Designing a nanobody against a penicillin-binding transpeptidase domain

Our target was a penicillin-binding transpeptidase domain protein from Actinomycetes, or possibly just one domain of that protein. The site was a largely hydrophobic surface formed by a strand, a neighboring helix and the chain's tail. Every structure and binding effect described here was computed, not measured.

The target sequence: MVEGLRGMMRDVVTSGTATRIADQGEIYGKTGEAEVDGGSHAWFVGYRGDIAFATLVVRGGSSDNAVAVTRDMFVALPEGY

The starting nanobody: EVQLVESGGGLVQPGGSLRLSCAASGGTSEINIRGWFRQAPGKEREFVAAILTDFVGIAYADSVKGRFTISADNSKNTAYLQMNSLKPEDTAVYYCAKNARPKSFDWGQGTLVTVSS

Predicted structure:
Amino acid sequence: MVEGLRGMMRDVVTSGTATRIADQGEIYGKTGEAEVDGGSHAWFVGYRGDIAFATLVVRGGSSDNAVAVTRDMFVALPEGY
Amino acid sequence: EVQLVESGGGLVQPGGSLRLSCAASGGTSEINIRGWFRQAPGKEREFVAAILTDFVGIAYADSVKGRFTISADNSKNTAYLQMNSLKPEDTAVYYCAKNARPKSFDWGQGTLVTVSS
């Protein structure tokens, strides 16, 4: 059961809605959009190794925007993290 | 160096709490990322937490998730690390960090946290 969910979360990054972050290592995650009046909130939650993350962009529209913000965080980390 | 100043470290008993602060001067990066790292004696520096202060983006090491909370106050250019349920293995010098450019952070001087009976 856990392996099936992990595989789906990996697929999100390798071929799904979060491919923008595929170059930042072995990331597992789930994207989403929460509709609100006049738009949507964008979110991306997941992990890479021992680092767990959650990103919400208020009225961010596409979930790709939450993925991009998360990627910027990983890009900024020093080499080896 | 004068750009990042940590405070709030000290000696605390297991199960206790501390709040670390990191005041930054300046903030010229396009993305404003604040982080906390720690280094225990004889070990490599490890990631603890990060926050993107222009967005609600957060990350934690598994070892601290649920016990530590990173936050920031943009009006004070200050990041915080609330550390609850402290354990002896949390003993380390804690460094705050702020992005300078890709794969590069500016670092503070460190503040010692000792968790001991």

Numbering runs sequentially along each chain, without an antibody scheme. In the starting model, the binder's CDR2 and adjoining framework ran along target residues D50 to L56, pairing backbone to backbone. CDR1 rested against the helix at target D72 and M73, while CDR3 and framework aromatics covered the stretch from target V75 to Y81. A script chose the binder edits, applying each step to the best design so far.

1. We began with I31M+G57K. Binder I31 lay against target D72, and G57 grazed target A54 and T55. The pair was likely a major setback. No reliable pose emerged, so contacts could not explain it, though a long, charged lysine may have fitted poorly between strand and helix.

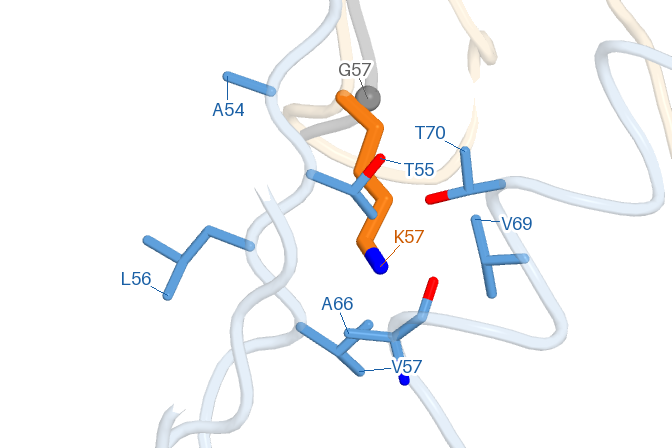
G57K laid onto the earlier pose near target A54, T55 and V69, with old side chains gray, new ones orange and target residues blue. The close-ups each come from a single predicted structure, whose polar contacts are dashed; the text goes by what most predictions agree on, which may be fewer bonds.

2. Next came V56H+I58F. Binder V56 and I58 made backbone hydrogen bonds with target L56 and A54, respectively. After these edits, predicted affinity was about the same, and we kept the starting design. F58 preserved its bond, while H56 only brushed the strand. Backbone pairing at 58 apparently tolerated a larger side chain.

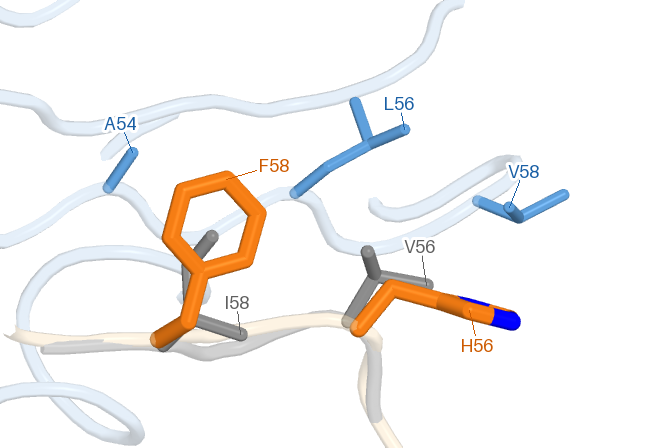
V56H+I58F with target A54, L56 and V58.

3. N99L+P102V altered CDR3, where binder N99 skimmed target A76 and P102 skimmed target V75. With these edits, modelled engagement was severely impaired. L99 settled against A76, but binder I31, F55 and F105 lost contact with target D72, V69 and A76, respectively. Replacing a rigid proline or a polar asparagine may have reshaped the loop and shifted the binder.

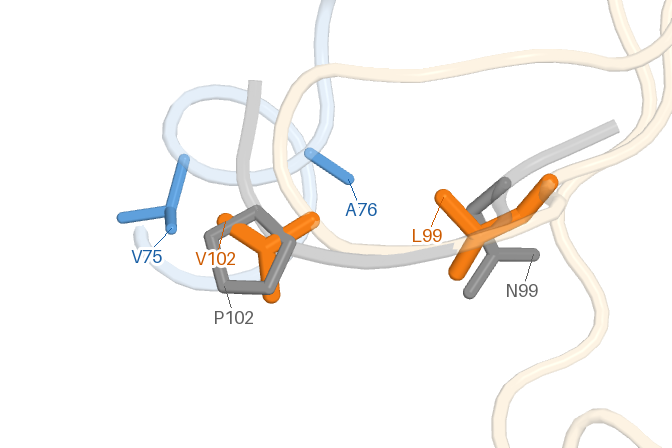
N99L+P102V with target V75 and A76.

4. In I31V+G57I, binder I31 again started against target D72, and G57 lightly touched the strand. The predicted consequence was much weaker binding. I57 reached target T55, V69 and M73, displacing binder L52 from the latter two, while V31 had no stable contact. Shortening 31, crowding 57, or both could have been responsible.

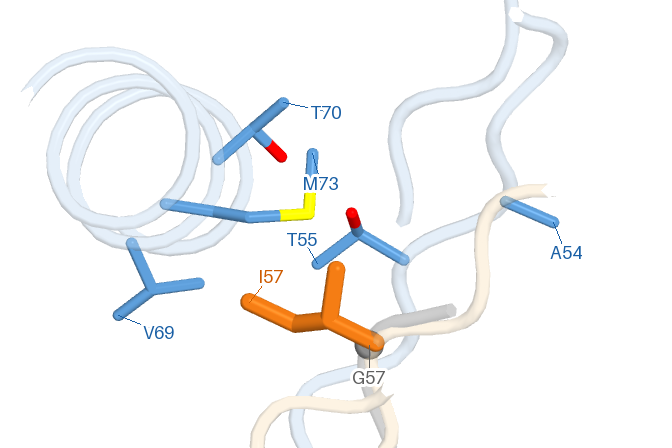
G57I with target T55, V69 and M73.

5. We then tried K103I+F105Y. Binder K103 shared a backbone hydrogen bond with target V75, and F105 covered target A76, L77 and P78. This was likely a setback. Y105 added hydrogen bonds to the backbone of A76 and L77, but I103 lost its hold, which may have outweighed them.

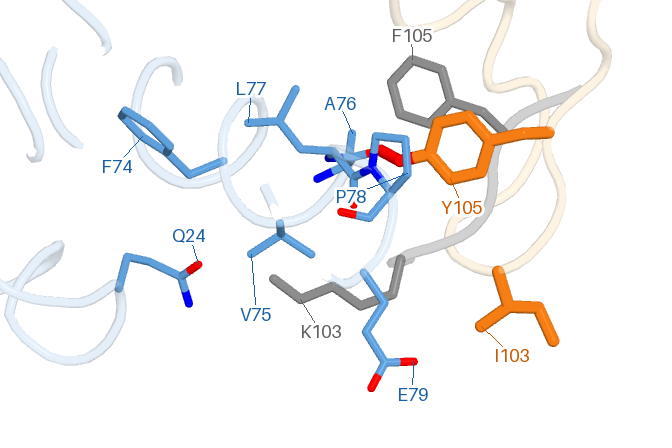
K103I+F105Y with target V75 through P78.

6. G57V+I58T changed binder G57, which skimmed the strand, and I58, which bonded to target A54 and leaned against it. Afterward, predicted affinity was higher, and this became the best design so far. T58 kept the backbone bond, and V57 met target T55, V69 and M73, taking over the helix contacts of binder L52. Both new residues favor extended strands, which may have helped the pairing.

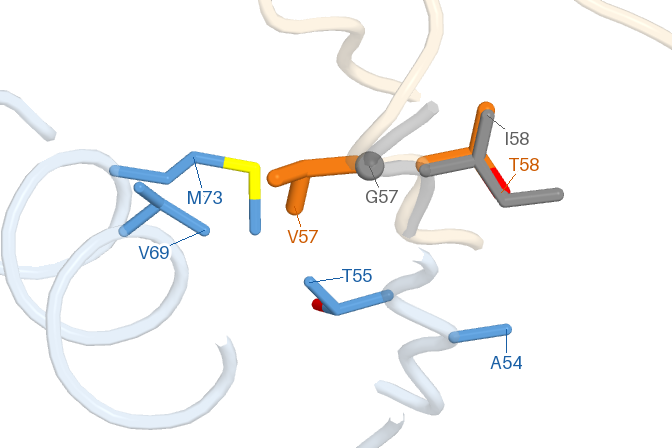
G57V+I58T with target A54, T55, V69 and M73.

7. K103F+F105L replaced binder K103, now backbone-bonded to target V75 and E79, and F105, over target A76 to P78. When the binder took on these edits, its predicted engagement was badly impaired. No dependable pose remained to show why, although the lysine and the flat ring may both have helped seat CDR3.

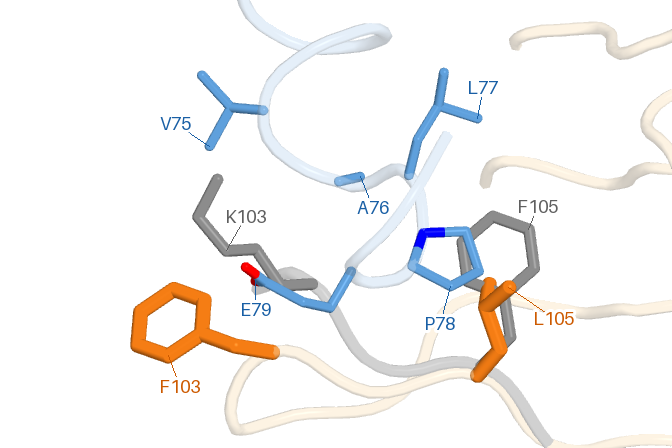
K103F+F105L laid onto the earlier pose near target V75 through E79.

8. In V56M+K103V, binder V56 had paired with target L56 and nestled against it, while K103 had bonded to target V75 and E79. The computed consequence was greatly weakened binding. The complex could not be placed with confidence. As in steps 5 and 7, position 103 had become hydrophobic, a plausible but unisolated cause.

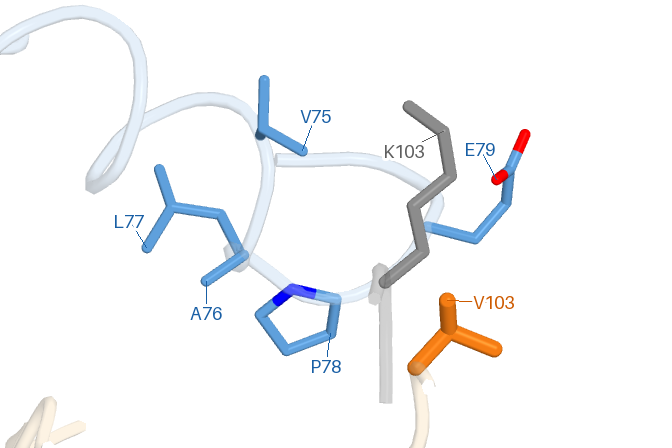
K103V laid onto the earlier pose near target V75 through E79.

9. I33Y+V56N changed binder I33, which rested on target M73, and V56, the partner of target L56. This was likely a large setback. With no trustworthy pose, we could only guess that tyrosine crowded the helix or that asparagine suited the strand poorly.

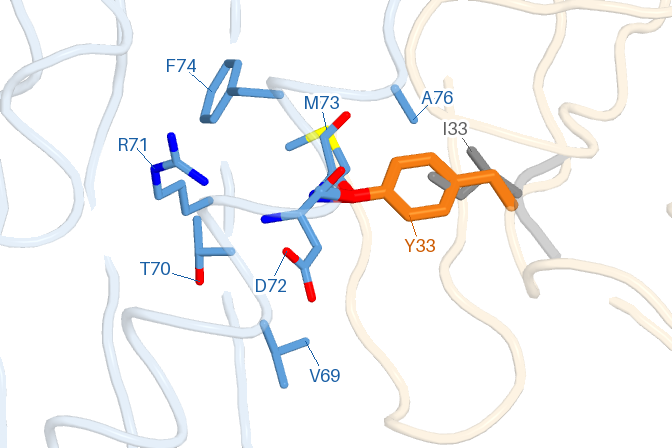
I33Y near target D72, M73 and A76.

10. Next was L52R+S104G. Binder L52 by now only grazed target V69, and S104 brushed target A76 and P78. After the edits, predicted affinity was essentially unchanged, and we did not keep them. R52 lay against V69 and formed a salt bridge with target D72, while G104 skimmed A76. Exposed salt bridges often gain little, because both charges must give up water.

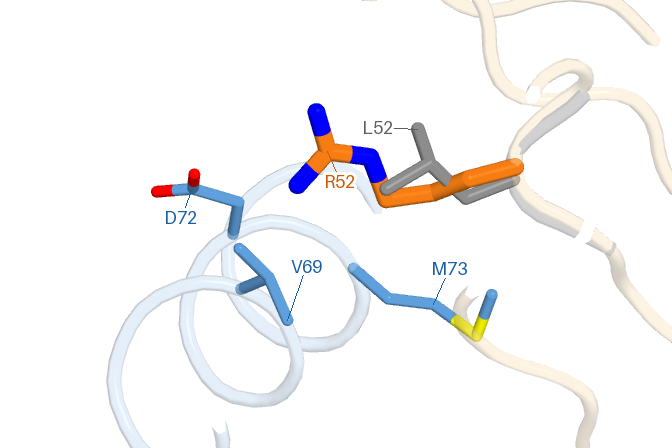
L52R with target V69, D72 and M73.

11. F55Y+V56I edited binder F55, which no longer had a consistent contact, and V56, paired with target L56. With these edits, modelled engagement was enhanced, giving a new best design so far. Y55 lay against target V69, whereas I56 touched the strand only lightly. The regained helix contact may have helped, as may isoleucine's preference for strands.

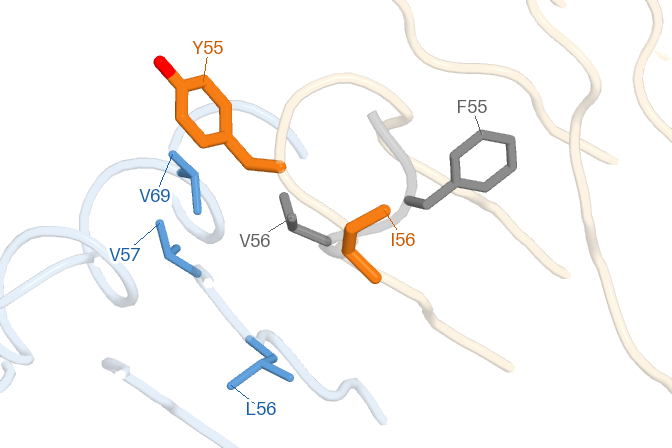
F55Y+V56I with target L56, V57 and V69.

12. In Y55V+F105Y, binder Y55 had rested on target V69, and F105 on target A76 to P78. The predicted consequence was far weaker binding. Both positions kept those contacts, and Y105 hydrogen-bonded to the A76 backbone. However, binder K103 traded its backbone pairing with target V75 and E79 for a side-chain bond to V75, suggesting that CDR3 had shifted.

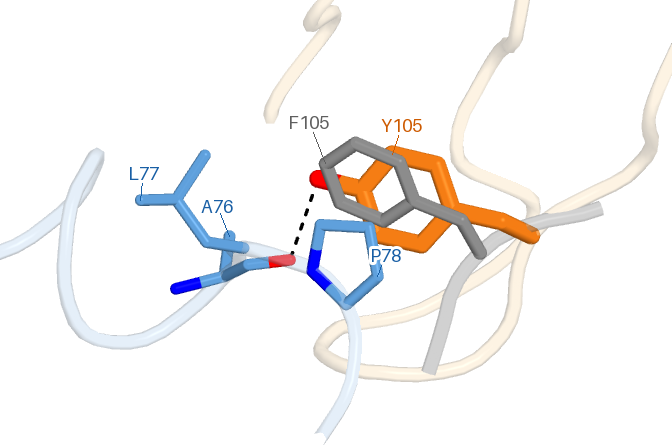
F105Y with target A76, L77 and P78.

13. T53G+V57N changed binder T53, which had no lasting target contact, and V57, set among target T55, V69 and M73. The pair was likely a severe setback. N57 kept those neighbors and hydrogen-bonded to T55, and G53 remained uninvolved, yet binder K103 lost its backbone bonds. The local contacts did not explain this, though glycine may have loosened CDR2.

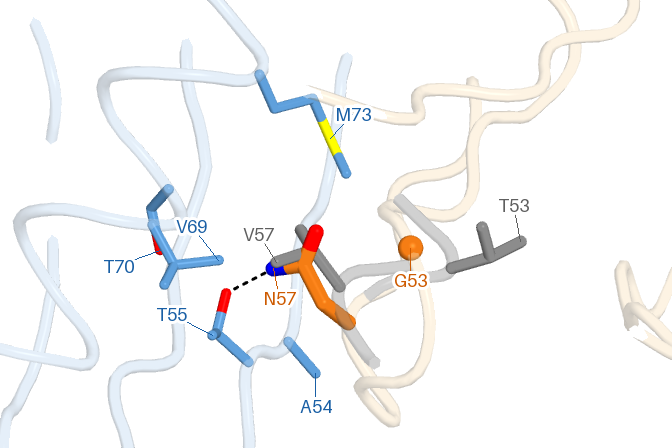
T53G+V57N with target T55, V69 and M73.

14. I31L+F105Y altered binder I31, against target D72, and F105, over target A76 to P78. Afterward, computed affinity was lower. L31 lost steady contact, as valine had, hinting that isoleucine's shape mattered. Y105 bonded to the A76 backbone, and binder K103 again lost its backbone pairing.

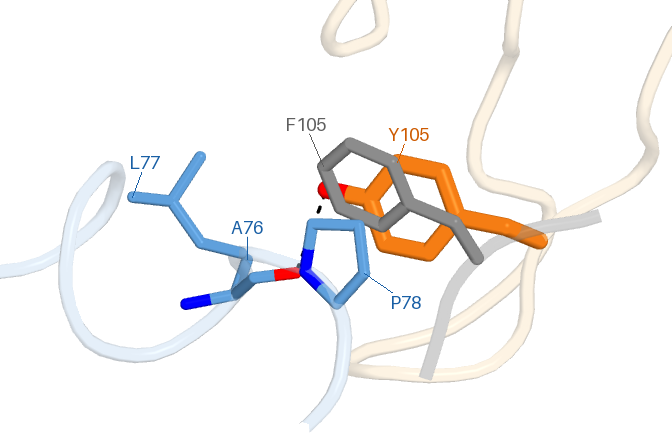
F105Y beside target A76 through P78.

15. In L52Y+F105E, binder L52 had been touching target M73, and F105 covered target A76 to P78. With these edits, predicted engagement was greatly impaired. No convincing pose was found. A charge on that hydrophobic patch would plausibly be costly, but the tyrosine could also have contributed.

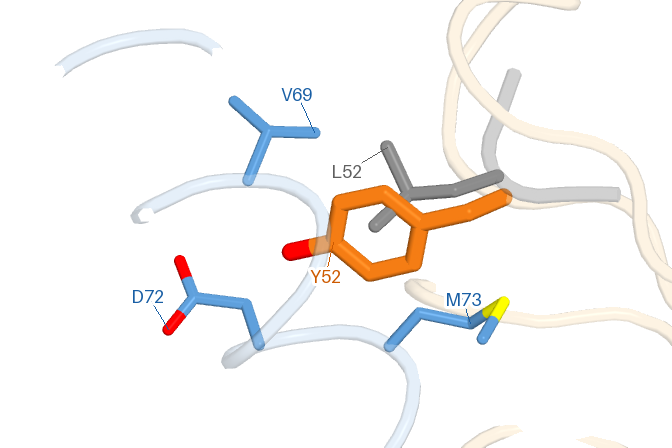
L52Y near target V69, D72 and M73.

16. T58M+F105Y changed binder T58, backbone-bonded to target A54, and F105, on target A76 to P78. The modelled consequence was weakened binding. M58 kept its bond, Y105 bonded to the A76 backbone, and binder K103 once more lost its pairing. That recurrence alongside different partner edits suggested that the added hydroxyl pulled CDR3 out of position.

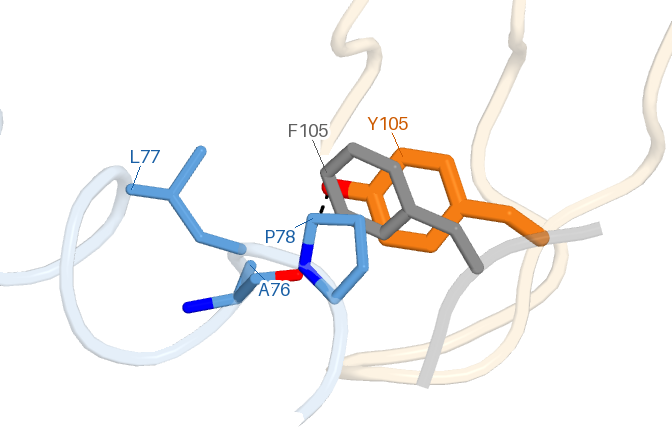
F105Y and target residues A76, L77 and P78.

17. V57S+S104D replaced binder V57, among target T55, V69 and M73, and S104, which skimmed target A76 to P78. This was likely a setback. S57 hydrogen-bonded to T55 but left the helix, D104 made no stable contact, and binder K103 lost its backbone bond to target V75. Aspartate may have been unwelcome near the acidic target E79.

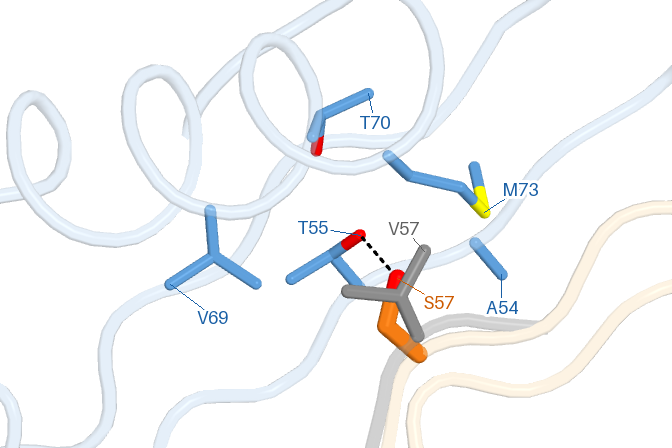
V57S with target T55, V69 and M73.

18. L52N+V57S changed binder L52, against target M73, and V57, against target T55, V69 and M73. After these edits, predicted affinity was higher, and we kept both. S57 again hydrogen-bonded to T55, and N52 only brushed the helix. Binder I33, F47 and I56 gained contacts with target A76, L77 and L56, respectively. Less bulk may have let the surfaces settle together. Since V57S also appeared in step 17, its partner edit evidently mattered.

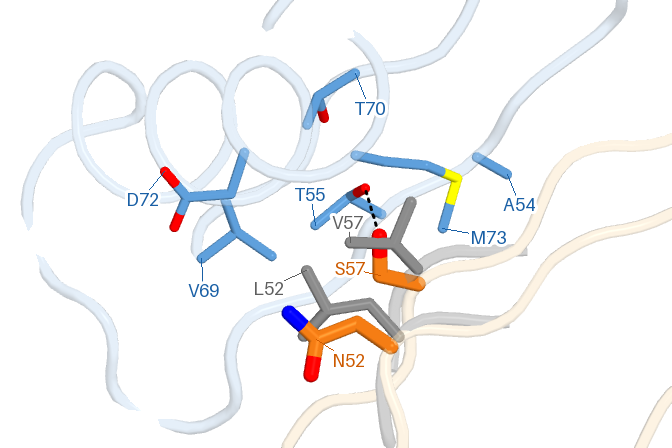
L52N+V57S with target T55, V69, D72 and M73.

The overall best design came from step 18 and carried L52N+F55Y+V56I+G57S+I58T relative to the start, all in CDR2. It was predicted to bind far better than the starting nanobody, with a confidently modelled interface.

Its sequence: EVQLVESGGGLVQPGGSLRLSCAASGGTSEINIRGWFRQAPGKEREFVAAINTDYISTAYADSVKGRFTISADNSKNTAYLQMNSLKPEDTAVYYCAKNARPKSFDWGQGTLVTVSS

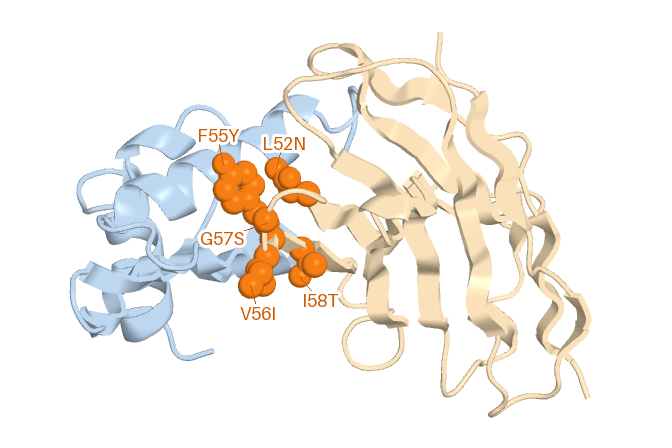
The final complex, with the target pale blue, the binder pale orange and side chains that differ from the start as orange spheres.

So what did this target want? Edits always came in pairs, so individual preferences remained inferences. The predictions favored backbone pairing of binder 56, 58, 60 and 62 with target L56, A54, A52 and D50, with the beta-branched isoleucine at 56 and threonine at 58. They favored a small residue at binder 57, finally serine bonded to target T55 and accompanied by asparagine at 52. Tyrosine at 55 covered target V57 and V69, while isoleucines at 31 and 33 held the helix.

Toward the tail, the predictions favored binder aromatics F37, F47, F105 and W107 around target L77, P78 and Y81. They also favored keeping binder K103, which paired with the backbone of target V75 and E79 and reached target Q24, despite lying near the like-charged target R48.

The things to avoid, by these predictions, were hydrophobic replacements at binder 103, substitutions for I31, and trading F105 for tyrosine, leucine or glutamate. An added hydrogen bond or salt bridge was no guarantee of better predicted binding, especially when existing backbone pairing was lost.